# Substitutions in a minibinder against an HrpB C-terminal domain-containing protein

The target is the ATP-dependent RNA helicase HrpB C-terminal domain-containing protein from Terriglobia.

Target sequence: MTPGRRSQRGSGFPEIAPERLRLPGGRQVRVHYERDQPPWIASRLQDFFGMRETPAVARGAVPLVVRLLAPNQRPMQMTSDLAGFWQRLYPQVRKELARRYPKHVWPERP

Starting binder sequence: MKMTEEELDEALDAEVDALFDAMLERAAKRGGPPTTEEEDDFEDKADRLLRKYDRKIAEARAQ

All structures and effects on binding described here are computed predictions, plausible but not measured.

## Isoleucine in place of Leu12, leucine in place of Phe20 and asparagine in place of Asp40

With these three binder substitutions, the variant ranks lower than the starting design, which remains the template. In the template, Leu12 of helix 1 rests against target Asn72, Phe20 grazes target Arg27 and Arg44, and Asp40 of helix 2 forms salt bridges with target Arg20 and Arg30. The variant cannot be placed reliably on the target, and no single substitution can be blamed.

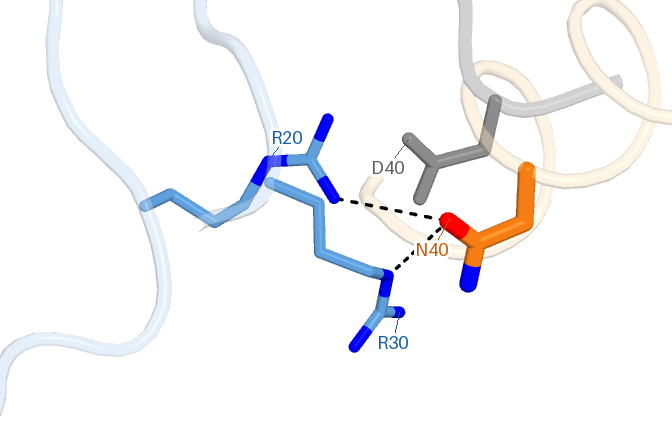
Asparagine in place of Asp40 near target Arg20 and Arg30, with the old side chain gray, the new one orange and target residues blue. Throughout, dashed lines are the polar contacts of just the one model drawn; a bond that most other predictions lack is treated as absent in the text.

## Serine in place of Phe20

Serine at position 20 leaves the rank essentially unchanged, and the template is kept. The phenylalanine only brushes target Arg27 and Arg44, and serine keeps a marginal contact with Arg44. The ring therefore seems to contribute little in this template.

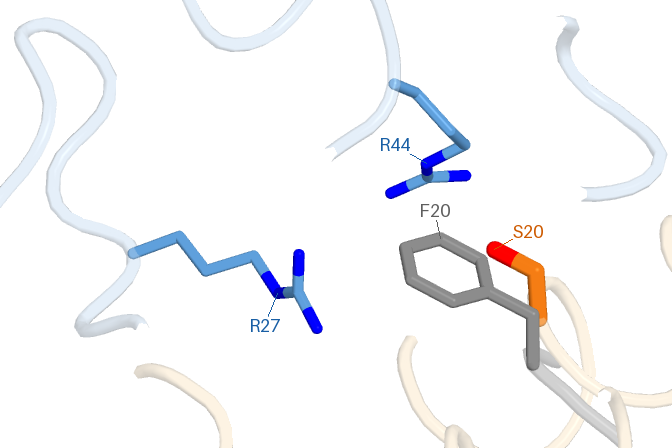
Serine in place of Phe20, with target Arg27 and Arg44.

## Glutamate in place of Asp9 and Asp13, and tyrosine in place of Phe42

This variant ranks far higher and becomes the template. In helix 1, Asp9 pairs with target Arg74 and Arg100. Glu9 gives up Arg100 but keeps the Arg74 salt bridge, lies against that side chain and hydrogen-bonds to target Asn72. Glu13 trades the aspartate's hydrogen bond to Asn72 for packing against target Tyr101.

In helix 2, Tyr42 touches target Arg27 and Gln73 as lightly as phenylalanine does, while the unchanged binder Phe20 now settles against Arg27. The longer reach of the glutamates may suit this target surface, but the gain belongs to the three substitutions together.

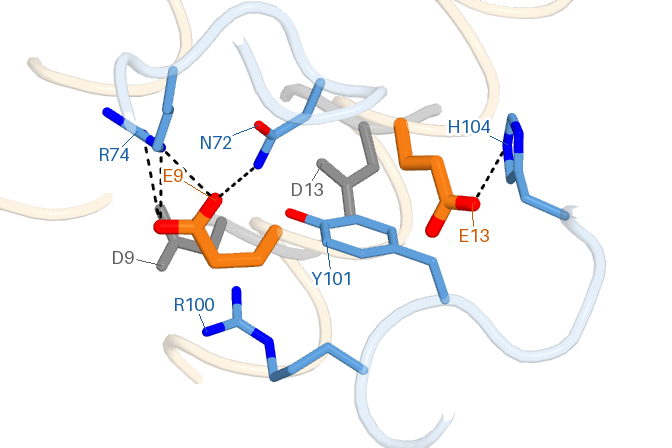
Glutamate in place of Asp9 and Asp13, with target Asn72, Arg74, Arg100, Tyr101 and His104.

## Tyrosine in place of Leu12

Tyrosine at position 12 ranks far lower and is discarded. Leucine lies against Asn72 in a target loop, whereas the variant has no dependable binding pose. The aromatic ring may be too bulky for a site that leucine fits.

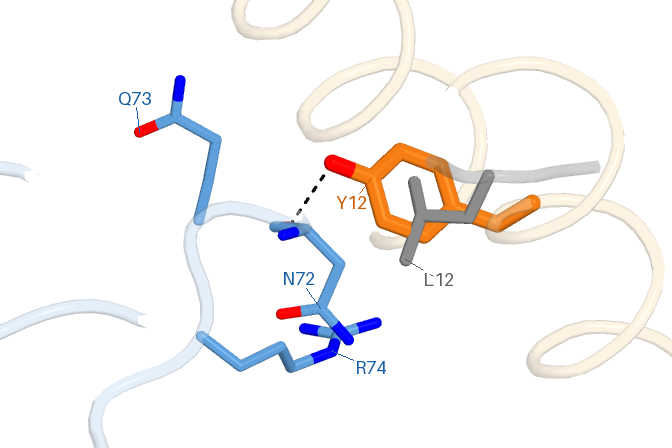
Tyrosine in place of Leu12, with target Asn72, Gln73 and Arg74.

## Glutamate in place of Asp40

Lengthening this acidic side chain gives a variant that ranks higher and is carried forward. Asp40 forms salt bridges with target Arg20 and Arg30, yet Glu40 merely skims Arg20. The gains lie nearby in helix 2: binder Glu43 pairs with Arg20, Thr36 hydrogen-bonds to target Gln28, and Glu39 packs against Gln28. Farther along, binder Leu50 loses contact with target Arg74. The benefit probably comes from the helix reseating on the target strands, more than from contacts made by Glu40 itself.

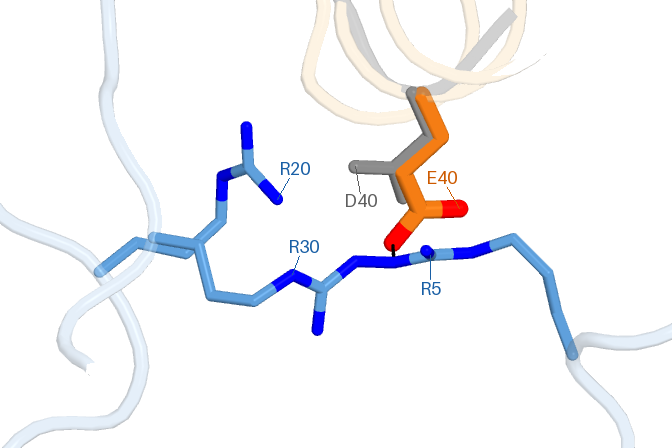
Glutamate in place of Asp40, with target Arg5, Arg20 and Arg30 and the old binder overlaid on the new pose.

## Valine in place of Leu12, and aspartate in place of Glu13 and Glu25

Together these substitutions rank far lower, so the template stands. Leu12 and Glu13 both lie against target Asn72, Glu13 also meets target Tyr101, and Glu25 has no lasting target contact. No reliable complex is predicted for the variant. Shortening the two interface side chains may withdraw them from the target, although their effects are not separated.

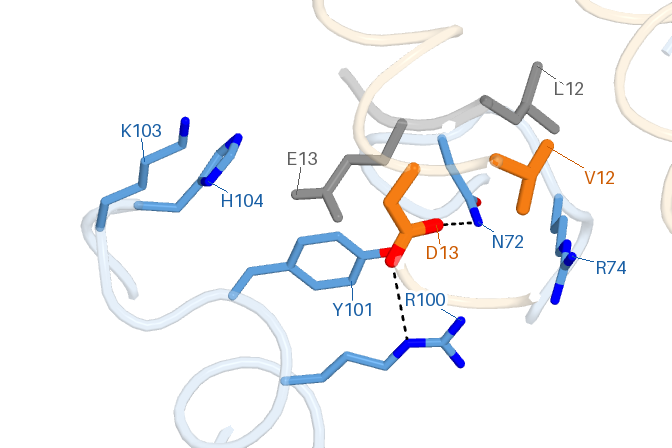
Valine in place of Leu12 and aspartate in place of Glu13, with target Asn72, Arg74, Arg100, Tyr101, Lys103 and His104.

## Glutamate in place of Leu50

The variant with glutamate at this helix 2 position ranks far lower and is not retained. Both leucine and glutamate pack against target Gln73, so the contacts do not explain the drop. The site may favor a nonpolar side chain, even with the positive charge of target Arg74 nearby.

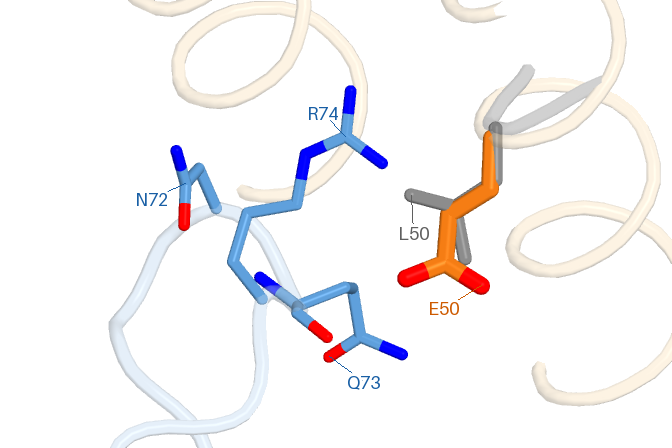
Glutamate in place of Leu50, with target Asn72, Gln73 and Arg74.

## Histidine in place of Thr36, aspartate in place of Glu40 and tyrosine in place of Asp54

This combination ranks far lower, leaving the template as it is. In the template, Thr36 hydrogen-bonds to target Gln28, Glu40 lightly touches target Arg20, and Asp54 forms a salt bridge with target Arg74. The variant's position on the target is uncertain. It reverses a favorable substitution, removes a charge partner for Arg74 and enlarges residue 36, any of which could contribute.

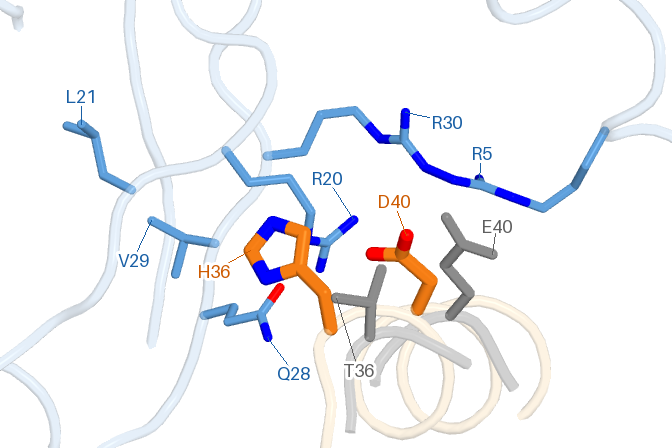
Histidine in place of Thr36 and aspartate in place of Glu40, overlaid on the template's pose, with target Arg5, Arg20, Gln28 and Arg30 among the residues drawn.

## Glutamine in place of Leu50

Glutamine at position 50 ranks far lower and is set aside. Leucine's packing against target Gln73 gives way to glancing contacts with Gln73 and Arg74. Binder Glu13 gains packing against target Pro71 and a hydrogen bond to target His104, which evidently do not compensate. Since glutamine is neutral, charge alone is unlikely to explain the glutamate result, and the loss of leucine's nonpolar surface would fit both.

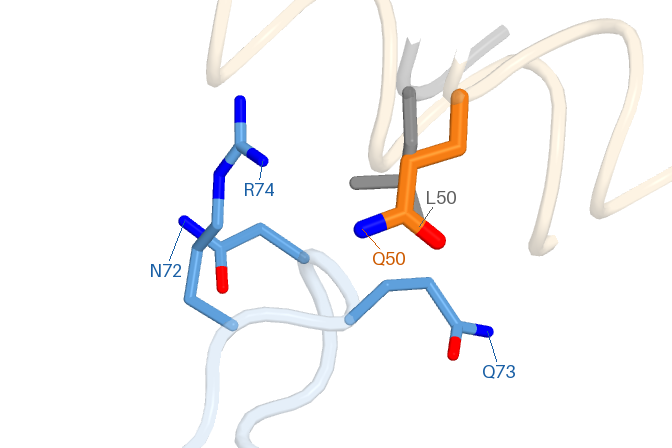
Glutamine in place of Leu50, with target Asn72, Gln73 and Arg74.

## Asparagine in place of Glu13, glutamine in place of Glu39 and phenylalanine in place of Glu43

Replacing these three glutamates yields a variant that ranks far lower, and the template is retained. Glu13 lies against target Asn72 and Tyr101. Glu39 pairs with target Arg27, packs against target Gln28 and hydrogen-bonds to its backbone, while Glu43 pairs with target Arg20 and Arg30. The variant has no well-defined pose. Losing negative charge opposite these arginines is a plausible cause, but the individual shares are unknown.

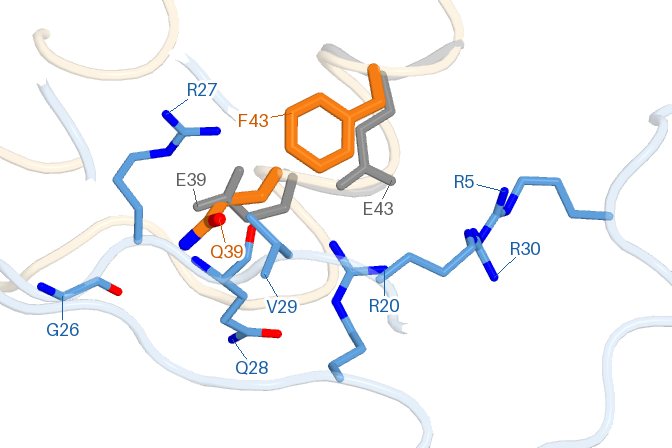
Glutamine in place of Glu39 and phenylalanine in place of Glu43, overlaid on the template's pose, with target Arg20, Arg27, Gln28 and Arg30 among the residues drawn.

## Glutamine in place of Glu39

On its own, glutamine at position 39 ranks far lower and is rejected. The template's salt bridge to target Arg27 and its contacts with Gln28 give way to an unreliable pose. Glutamine has nearly the same shape as glutamate and can still accept hydrogen bonds, which points to the negative charge as the important property. This substitution could by itself account for the preceding result.

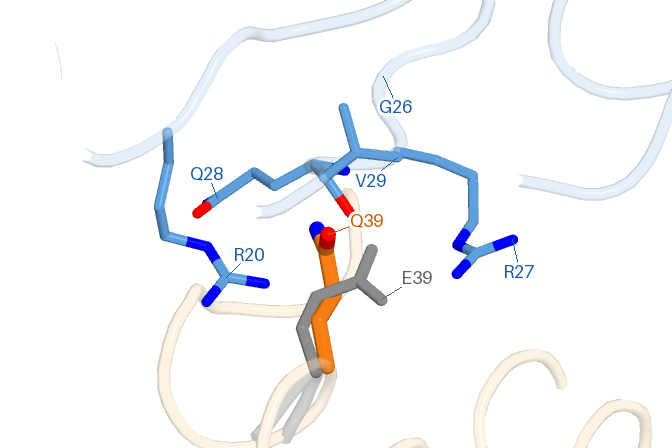
Glutamine in place of Glu39, overlaid on the template's pose, with target Arg20, Gly26, Arg27, Gln28 and Val29.

## Leucine in place of Asp17

Leucine at this helix 1 position ranks far lower, and aspartate stays. Asp17 forms a salt bridge with target Lys103, whereas the variant cannot be docked with confidence. A hydrocarbon side chain offers neither charge pairing nor hydrogen bonds, so it is probably a poor match for this polar target loop.

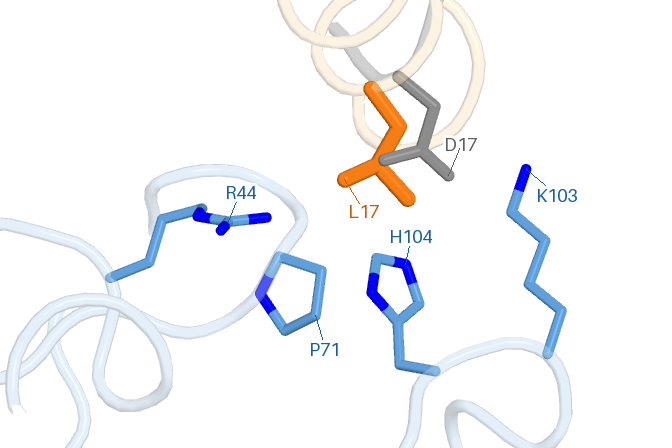
Leucine in place of Asp17, overlaid on the template's pose, with target Arg44, Pro71, Lys103 and His104.

## Histidine in place of Glu9

The histidine variant ranks far lower and is dropped. Glu9 hydrogen-bonds to target Asn72 and pairs with target Arg74, but with histidine the binding mode is unresolved. The mostly neutral ring presumably cannot replace the charge that both aspartate and glutamate present to Arg74.

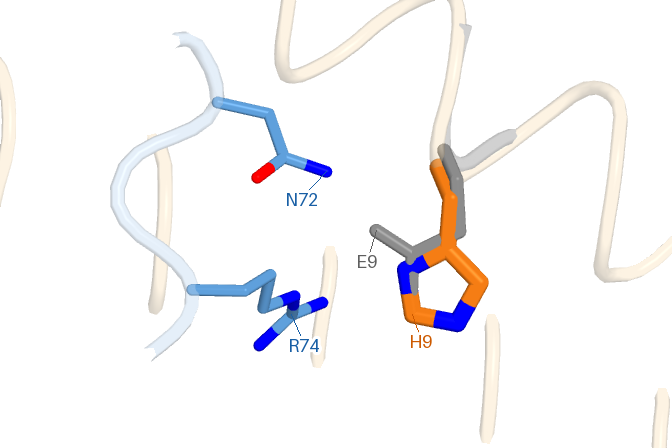
Histidine in place of Glu9, overlaid on the template's pose, with target Asn72 and Arg74.

## Tryptophan in place of Thr35

With tryptophan in the loop before helix 2, the binder ranks far lower, and the template is unchanged. Thr35 only grazes target Gln28, yet the variant has no trustworthy pose. So faint a contact does not explain the result. The large ring may crowd the target or disturb the start of the helix.

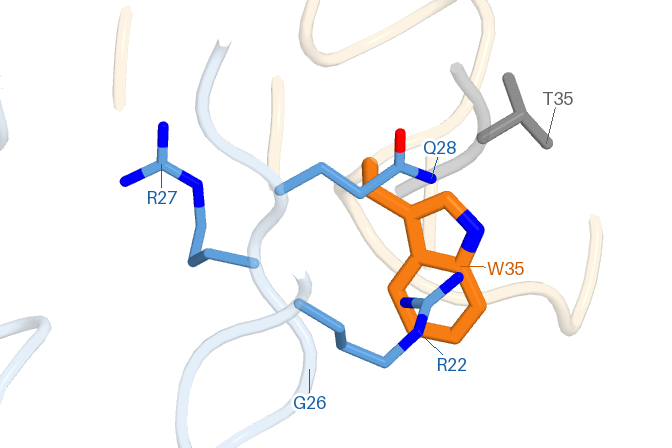
Tryptophan in place of Thr35, overlaid on the template's pose, with target Arg22, Gly26, Arg27 and Gln28.

## Tryptophan in place of Tyr42

Exchanging these aromatic residues gives a variant that ranks far lower and is not adopted. In the current template, Tyr42 hydrogen-bonds to target Gln73. Tryptophan makes no persistent target contact, and binder Glu13 also loses its packing against target Asn72. The tyrosine's hydroxyl or its smaller ring may help hold the binder against this target loop.

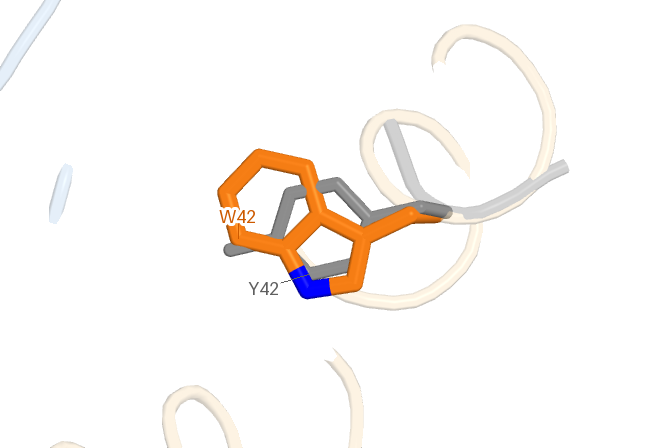
Tryptophan in place of Tyr42, with the old binder overlaid on the new pose and no target residue close enough to be drawn.

## Methionine in place of Leu24

Methionine at this helix 1 position ranks higher and enters the template. Like leucine, it makes only slight contact with target Arg27, so its own contacts do not account for the gain. Binder Leu50, however, regains its packing against target Arg74. The flexible methionine may allow a small adjustment in how the helices sit.

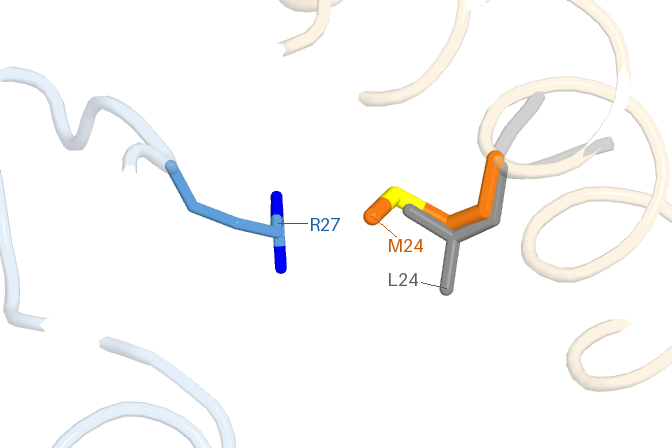
Methionine in place of Leu24, with target Arg27.

## Tyrosine in place of Leu50

Tyrosine at position 50 ranks far lower, and leucine is kept. Leu50 rests against both target Gln73 and Arg74, while the variant has no credible pose. Taken with the glutamate and glutamine variants, this suggests a site that prefers a nonpolar side chain of moderate size.

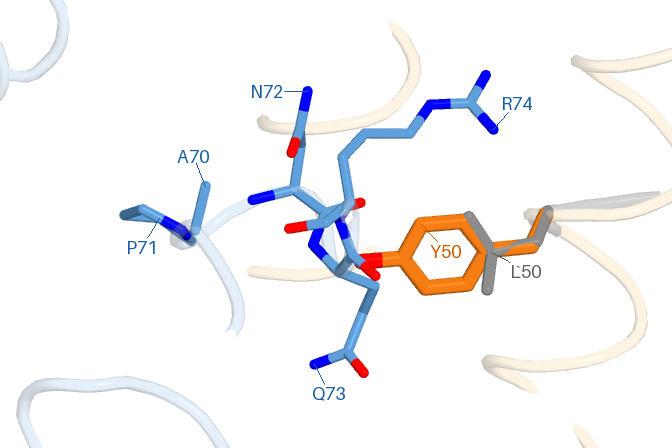
Tyrosine in place of Leu50, overlaid on the template's pose, with target Ala70, Pro71, Asn72, Gln73 and Arg74.

## The final design and what the target favors

The best design overall carries Glu9, Glu13, Met24, Glu40 and Tyr42. It ranks far higher than the starting design, and its interface is predicted with confidence.

Final binder sequence: MKMTEEELEEALEAEVDALFDAMMERAAKRGGPPTTEEEEDYEDKADRLLRKYDRKIAEARAQ

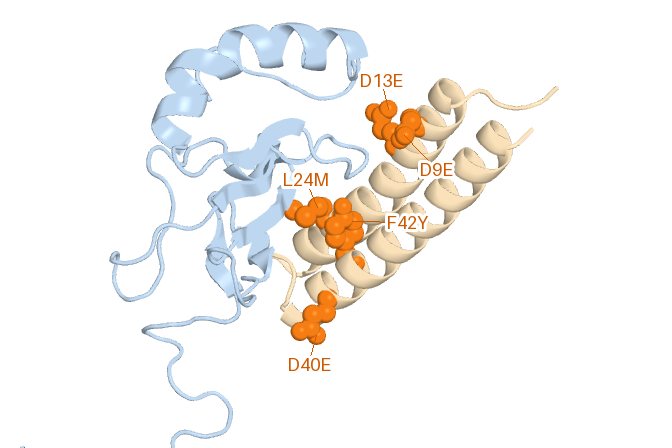
The final complex, with the target pale blue, the binder pale orange and side chains that differ from the start as orange spheres.

The predictions favor acidic side chains opposite the target's arginines. On the target strands, binder Glu39 pairs with Arg27 and Glu43 with Arg20, while Thr36 and Glu39 hydrogen-bond to Gln28. At the target loop, binder Glu9 and Asp54 pair with Arg74. Binder Asp17, which in the final design hydrogen-bonds to target His104, adds a polar anchor. Single substitutions support keeping the acids at positions 9, 17 and 39, whereas Thr36, Glu43 and Asp54 are changed only in combinations.

The target loop from Asn72 to Arg74 also appears to need closely fitted packing. Binder Leu12 and Glu13 meet Asn72, with Glu13 also reaching target Tyr101. Binder Val16 and Leu50 lie against Gln73, Leu50 also covers Arg74, and Tyr42 hydrogen-bonds to Gln73. Glutamate at position 40 and methionine at position 24 are favored despite little direct contact. Phe20 packs against target Arg27 and Arg44 in the final design, although it seems dispensable in the starting one.

The predictions argue against removing the charge at binder positions 9, 17 or 39, putting a polar side chain at position 50, or introducing larger aromatic side chains at positions 12, 35, 42 or 50.